Mutations at the interface of an antibody Fv designed against bacterial thioredoxin

A phenylalanine on a β-strand of bacterial thioredoxin marks the site considered here, where hydrophobic side chains and an accessible stretch of backbone lie beside helices bearing polar and acidic residues. Every structure described, and every gain, loss or lack of change, is a computed estimate rather than a measurement.

Target sequence: MATQTLTQQNFDETVTGNDVVLVDFWADWCGPCKQFAPTFEKSSENHPDVVFGKVDTEAEQGLAAAANIRSIPTLMAFREGVLVFAQPGALPQSALEDLVGQVKALDMDEVRKQIAEQQAASE

Starting Fv: VH: EVQLVQSGAEVKKPGSSVKVSCKASGGNFKKLVISWVRQAPGQGLEWMGGIIPIFEVTNYAQKFQGRVTITADESTSTAYMELSSLRSEDTAVYYCARSDELLLPTSYLFYSWGQGTLVTVSS VL: NFMLTQPHSVSESPGKTVTISCTRSSGFDLQGFVYWYQQRPGSAPTTVIYRNNKRPSGVPDRFSGSIDSSSNSASLTISGLKTEDEADYYCQSADSIQNVGVFGGGTKLTVL

Predicted complex (target, then binder):
């Protein structure tokens, strides 16, 4: 078991405390979510250095609202706490593996530099 | 350097569909983000949606949800935008444009543009 | 959701400097960047500024971009104005959460 359950209580610390976090927003009534779950689980086993988190949107309605979830499944990816991917729908295995690779390949020093340049104008 | 070349102008009747192509050359098509933008006569620019082939992801502006379909053919390095149930107010120049990055925050901001395709909807 | 507001038109004489503003209606998306597009009459848009302040190859250094977070605005500045700069200018920023690109309404620059 390489996926973990995310809730309102642990979401922020998980996202900010890990290098790469992928999040699958799902619900029991959602057929496409159930079809995606094996793919998400398989990729979690291929990437022990990546957190594969699952949010049950029925149990975590506040978290789903804060994340602006409008349809499920929705997949998000965070790199060093920065949201870098957010798309409704499921990804096939190869696209999910490619996403992990692209998130890992981000130059986070450059990303943070650009964010800091945006913020510095207000001081 | 990636160049975007679009299909030629079209004249369509109300109620029909139009499919505009955008062929990319120079670069890795699978890793492009291709968006579609339209401009009605005398009006500003309006984002319609986009596609990220490597992730097999499409997104649509809410205004066009249900009428627009964006696809990509990796074997021909071509993206397509199909707009259905055409009305006279859909008369516009339709542009494809590509981002300089795969991931947020700039994946839907444009580095280069196609030449445009005039679609005229008249009876 | 946010809007980008630009002045409808600006004008200035050749050789002078003009600044075109782009104001966001709500607080900053800290992950959002501003792009600027030039569209000459009858032509497709071209990118003149990307990622707030960078120029694509071939864009003259008299074009510059800046951000002012305290006023939730971006600016395109064109110095040494030439008659060929007469065009419509659009800003764009993305809503990272909604995955949409938002355009400003456009600014018509007249060079007199």
């Amino acid at each position: 078991m390489a996926t973990q359950t995310l809730t309102q209580q642990n979401f922020d610390e998980t996202v900010t405390g890990n290098d790469v976090v992928l999040v699958d927003f799902w619900a029991d009534w959602c057929g496409p979510c159930k079809q995606f779950a094996p793919t998400f689980e398989k990729s979690s086993e291929n990437h022990p250095d990546v957190v594969f988190g699952k949010v049950d949107t029925e149990a975590e309605q506040g978290l789903a609202a804060a994340a602006n979830i409008r349809s499920i499944p929705t997949l998000m990816a965070f790199r060093e706490g920065v949201l870098v991917f957010a798309q409704p729908g499921a990804l096939p295995q190869s696209a999910l593996e490619d996403l992990v690779g692209q998130v890992k390949a981000l130059d986070m020093d450059e990303v943070r530099k650009q964010i800091a340049e945006q913020q510095a104008a207000s001081e | 350097e990636v160049q975007l070349v679009q299909s030629g102008a079209e004249v369509k009747k109300p109620g029909s569909s139009v499919k505009v192509s955008c062929k990319a050359s120079g670069g890795n098509f699978k890793k492009l983000v291709i968006s579609w933008v339209r401009q009605a006569p005398g009006q500003g620019l309006e984002w319609m949606g986009g596609i990220i082939p490597i992730f097999e992801v499409t997104n649509y502006a809410q205004k066009f949800q249900g009428r627009v379909t964006i696809t990509a053919d990796e074997s021909t390095s071509t993206a397509y935008m199909e707009l259905s149930s055409l009305r006279s107010e859909d008369t516009a120049v339709y542009y494809c444009a590509r981002s300089d990055e795969l991931l947020l925050p700039t994946s839907y901001l444009f580095y280069s543009w196609g030449q445009g395709t005039l679609v005229t909807v008249s009876s | 959701n946010f809007m980008l507001t630009q002045p409808h038109s600006v004008s200035e004489s050749p050789g002078k400097t003009v600044t075109i503003s782009c104001t966001r209606s709500s607080g900053f998306d800290l992950q959002g960047f501003v792009y600027w597009y030039q569209q000459r009459p009858g032509s497709a848009p071209t990118t003149v500024i990307y990622r707030n302040n960078k120029r694509p190859s071939g864009v003259p250094d008299r074009f510059s971009g800046s951000i002012d977070s305290s006023s939730n605005s971006a600016s395109l500045t064109i110095s040494g104005l030439k008659t060929e700069d007469e065009a419509d200018y659009y800003c764009q920023s993305a809503d990272s959460i909604q995955n949409v690109g938002v355009f400003g309404g456009g600014t018509k620059l007249t060079v007199l």

Numbering is sequential along each chain and follows no antibody scheme. Binder residues are labelled VH or VL, and unlabelled residues belong to thioredoxin. In the starting model, VH F55 and VH L103 meet the phenylalanine, F85, while VH L104 forms a backbone-to-backbone hydrogen bond with V84. Each variant is compared with its parent sequence, the best design at that point.

VH L103Y and VL G32M/R51Y are tried together. VH L103, in CDR-H3, lies among V84, F85, Q102, V103 and L106, VL G32 hydrogen-bonds through its backbone to Q118, and VL R51 grazes Q114. Predicted binding is reduced. VH Y103 trades the leucine's partners for V111 and VL M32 has no stable contact, losses that probably outweigh gains elsewhere.

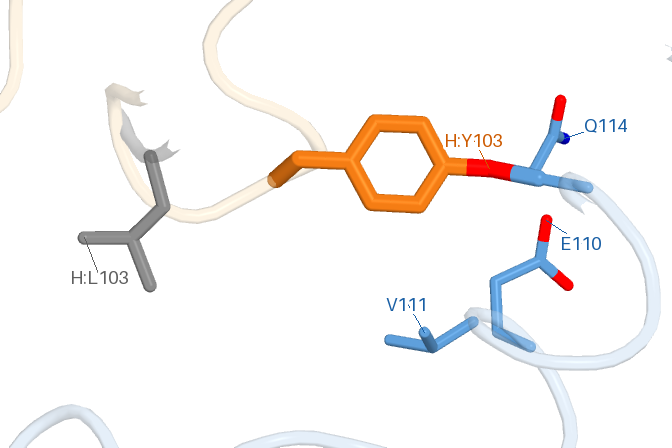
VH L103Y near E110, V111 and Q114, with the parent overlaid on the new pose, the old side chain gray, the new orange and target residues blue. Only one of the repeated predictions is pictured each time, with dashes for its possible hydrogen bonds; a bond that most other predictions lack is treated as absent in the text.

VH P105T replaces a CDR-H3 proline that has no persistent target contact. Predicted affinity falls sharply. Threonine also finds no partner, and VH L103 loses F85, suggesting that the rigid proline shapes the loop for its neighbors.

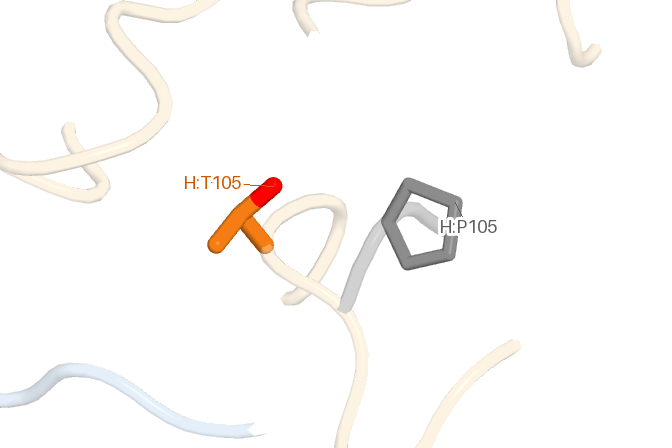
VH P105T, with no target residue close enough to draw.

VL N99S shortens a CDR-L3 residue that hydrogen-bonds to the A86 backbone. The calculation favors this variant, which becomes the parent sequence. Serine only brushes A86, so the contacts do not explain the gain.

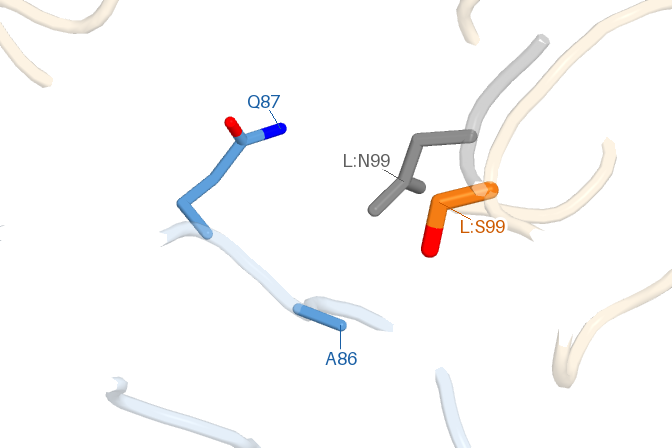
VL N99S beside A86 and Q87.

VH L103V with VL F33Y/N52I alters the leucine at the F85 patch, a phenylalanine against Q114 and an asparagine without a stable partner. The variant greatly underperforms in silico. It cannot be placed reliably on the target; valine may be too short for the patch, but its effect is not isolated.

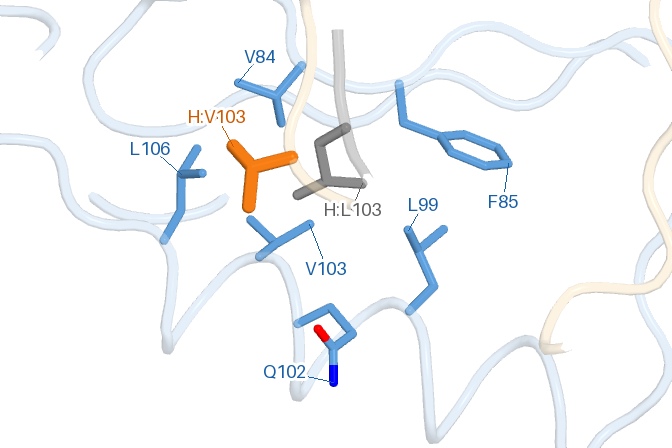
VH L103V overlaid on the parent pose, near V84, F85, V103 and L106.

In VH F55R with VL F33H/S99N, the VH ring being replaced contacts F85, D98, L99 and Q102, while the VL residues meet Q114 and, lightly, A86. Predicted affinity is much lower. No dependable pose emerges, and putting a charge into a largely hydrophobic contact is one plausible cause.

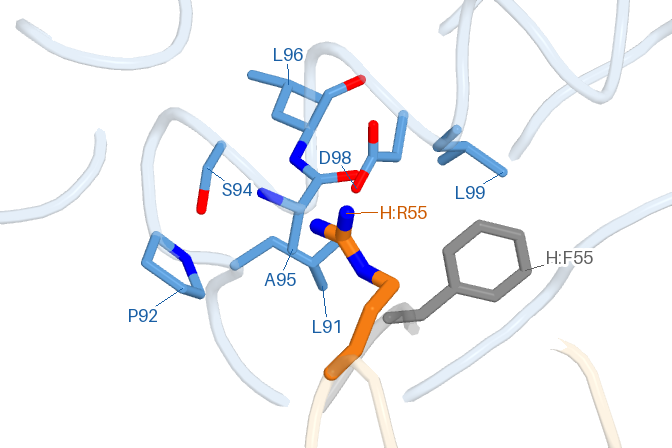
VH F55R overlaid on the parent pose, near A95, D98 and L99.

VH I52L/L104F with VL G32R changes light contacts with Q87 and Q118, along with VH L104, which lies along V84, F85 and A86. The calculation strongly disfavors the combination. VH F104 keeps the V84 backbone bond and the other two residues engage their partners more closely, but the A86 contact goes and VH L103 loses Q102 and V103. The bulkier ring may displace the loop.

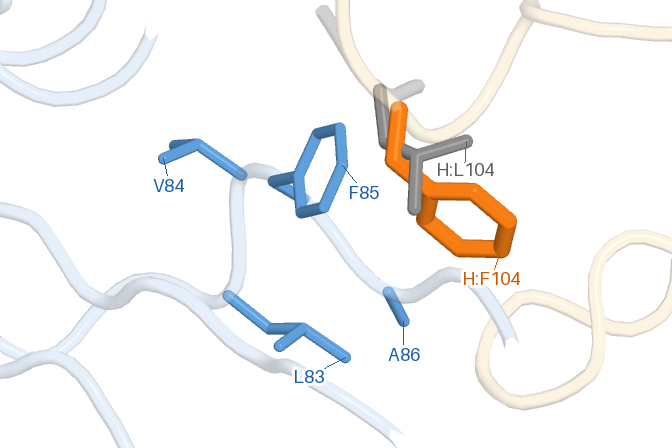
VH L104F alongside L83, V84, F85 and A86.

VL S96I enlarges a serine that just reaches L83. Predicted affinity falls. Isoleucine contacts L83, V84 and F85, while VH L104 loses F85, so the two may compete for the strand in this background.

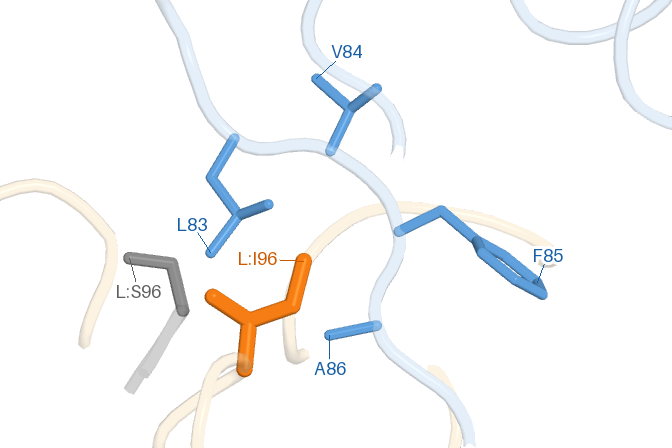
VL S96I near L83, V84, F85 and A86.

VH K30R with VL N52S/N53I replaces a CDR-H1 lysine that skims D98 and two CDR-L2 asparagines lacking stable contacts. Predicted binding is improved, and all three mutations are carried forward. VH R30 forms a salt bridge with D98, VL S52 meets Q118, and VL I53 rests against E117 and A121. Arginine's reach and broader coverage of the C-terminal helix may both contribute.

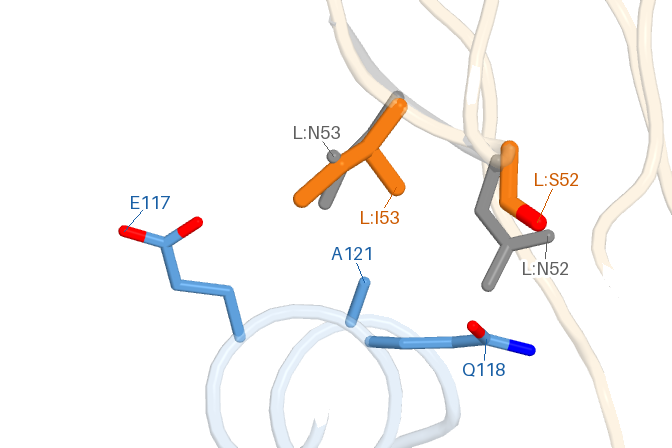
VL N52S/N53I near E117, Q118 and A121, with the parent overlaid on the new pose.

Next comes VH L102H with VL I97E/S99N. In the parent sequence, VH L102 touches Q102, VL I97 sits among A67, N68, I69 and M76, and VL S99 now hydrogen-bonds to Q87 and the A86 backbone. Predicted affinity drops steeply. VH H102 gains a hydrogen bond to Q102, but VL E97 retains only N68 and VL N99 makes neither of the serine's bonds. A carboxylate probably suits the nonpolar surface around M76 poorly.

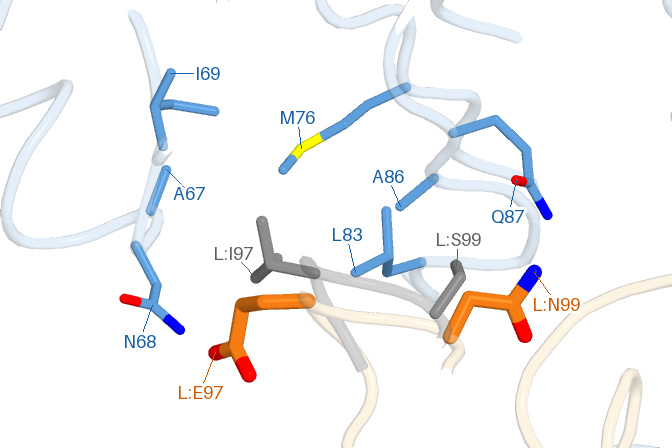
VL I97E/S99N near N68, M76, A86 and Q87.

VH L103M with VL K54N/S96I changes the leucine at the F85 patch, a lysine salt-bridged to E117 and a serine now grazing A86. The variant outperforms the parent sequence in silico and replaces it, despite losing the salt bridge. VH M103 keeps V84, F85 and L106, VL I96 contacts only L83, and VH L104 gains L83 and F85. Flexible methionine may let the loops share the strand, although no mutation can be credited individually.

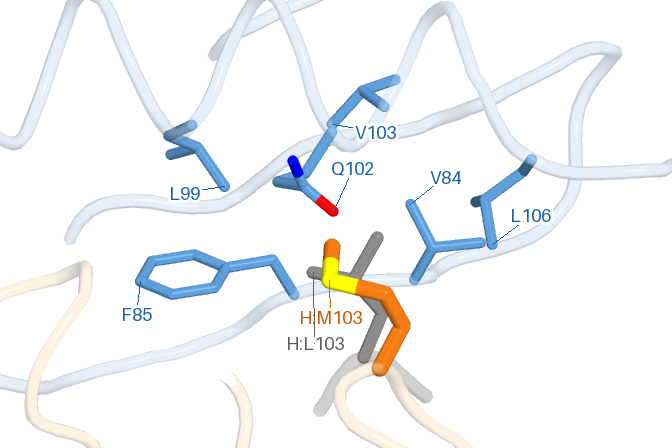
VH L103M among V84, F85, L99, Q102, V103 and L106.

VH P105T/S107P with VL G32S alters two CDR-H3 residues without lasting contacts and the glycine whose backbone bonds to Q118. Predicted binding is essentially unchanged, and the parent sequence is retained. VL S32 keeps that bond, while VH T105 lies along L83, V84 and F85 and pairs with the V84 backbone. The new proline may compensate for the old by supporting a shifted loop.

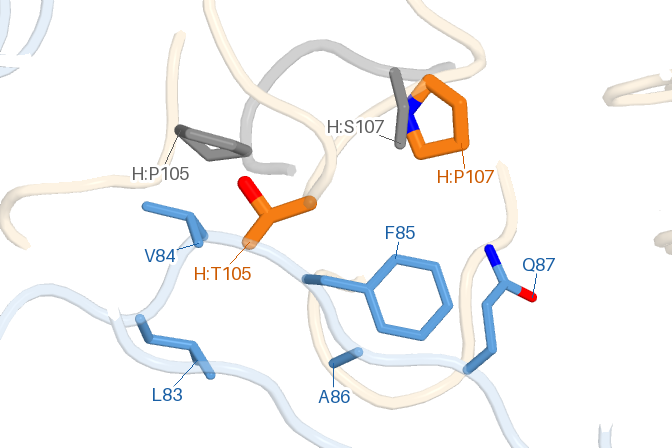
VH P105T/S107P beside the strand from L83 to Q87, with the parent overlaid on the new pose.

VH P105T is then made alone in the current parent sequence, where the proline still has no stable partner. Predicted binding is greatly reduced. Threonine stays unengaged, and VH M103 exchanges F85 and L106 for V111, again suggesting a conformational role for proline.

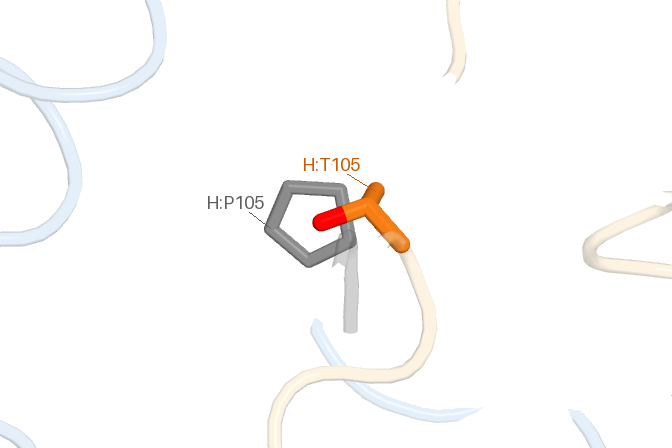
VH P105T in this background, with no target residue within drawing distance.

VH I54Y/E56W with VL I97H puts aromatic rings in place of residues contacting D98 and Q102, P92 and A95, and N68 and M76, respectively. The variant is heavily disfavored by the calculation. Its placement is uncertain, so crowding is only a conjecture.

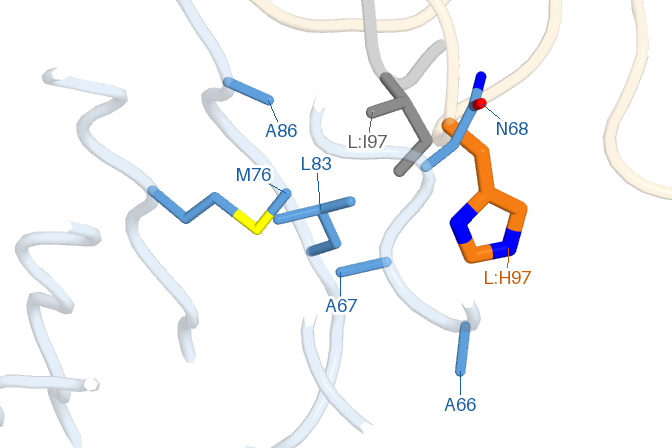
VL I97H near A67, N68, M76 and L83.

VH K31Y/F55R with VL S52Y replaces the ring against F85, L99 and Q102, plus residues in marginal contact with Q102 and Q118. Predicted affinity is far lower. The model settles on no reliable arrangement, as with the earlier variant containing VH F55R, which casts suspicion on that mutation without isolating it.

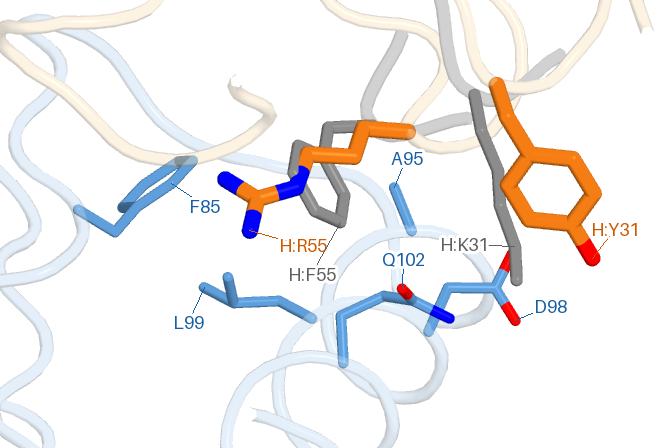
VH K31Y/F55R overlaid on the parent pose, near F85, D98, L99 and Q102.

VH I54G with VL R51Q/I53R affects contacts with D98 and Q102, with Q114, and with E117 and A121, respectively. This variant underperforms in silico by a wide margin. Without a trustworthy pose the cause is unclear, though both isoleucines may supply useful packing.

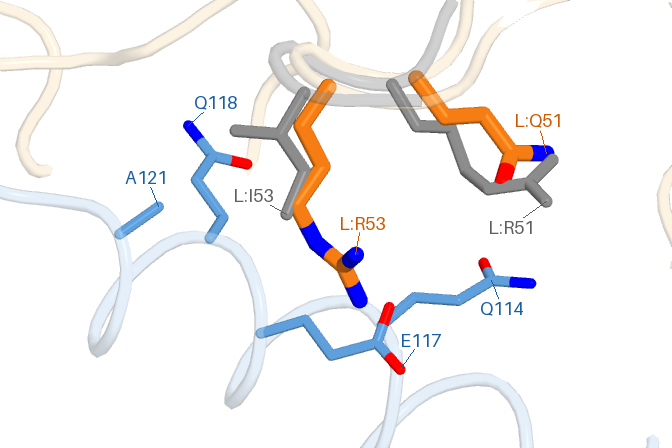
VL R51Q/I53R overlaid on the parent pose, near Q114, E117, Q118 and A121.

VH V57T swaps a methyl group for a hydroxyl on a CDR-H2 residue resting against Q87. Predicted affinity falls substantially. Threonine contacts L91 instead, and VH Y108 loses its hydrogen bond to Q87, suggesting that added polarity disturbs the arrangement around this glutamine.

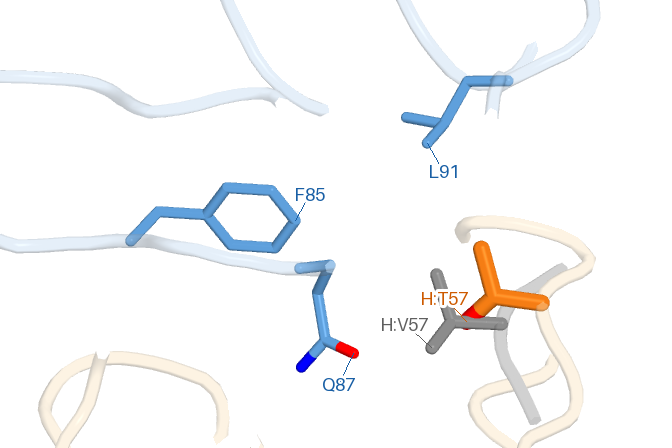
VH V57T near F85, Q87 and L91.

The best design overall carries VH K30R/L103M and VL N52S/N53I/K54N/S96I/N99S. Its predicted binding is far better than that of the starting Fv, and its interface is modelled with confidence.

Final Fv: VH: EVQLVQSGAEVKKPGSSVKVSCKASGGNFRKLVISWVRQAPGQGLEWMGGIIPIFEVTNYAQKFQGRVTITADESTSTAYMELSSLRSEDTAVYYCARSDELMLPTSYLFYSWGQGTLVTVSS VL: NFMLTQPHSVSESPGKTVTISCTRSSGFDLQGFVYWYQQRPGSAPTTVIYRSINRPSGVPDRFSGSIDSSSNSASLTISGLKTEDEADYYCQSADIIQSVGVFGGGTKLTVL

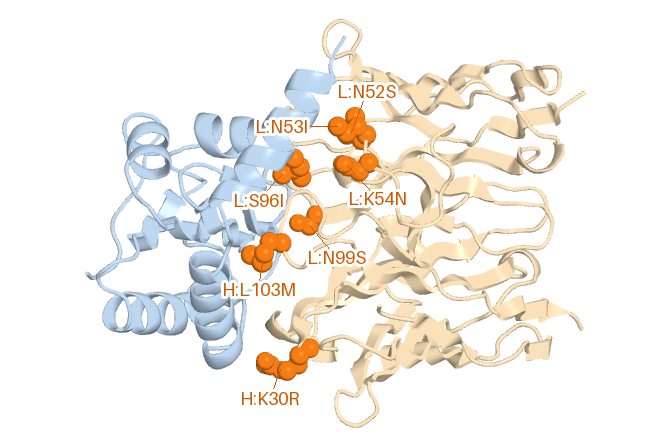
The final complex, with thioredoxin pale blue, the Fv pale orange and side chains that differ from the start as orange spheres.

Against this target, the predictions favor a hydrophobic center around L83, V84 and F85: phenylalanine at VH 55, leucine or methionine at VH 103, and leucine at VH 104 with its backbone paired to V84, apparently supported by a CDR-H3 proline. Around A86 and Q87 they favor nonpolar VH V57, small polar VL S99, and hydrogen bonds from VH N59 and VH Y108. At the rim, the preferred designs place VH R30 against D98 and isoleucines at VH 54, VL 53 and VL 97.

The predictions disfavor threonine at VH 57, VH P105T on its own, and VL S96I without accompanying changes. Less certainly, because these mutations come only in combinations, they also disfavor aromatic rings at VH 103 or VH 104 and charges at VH 55 or VL 97.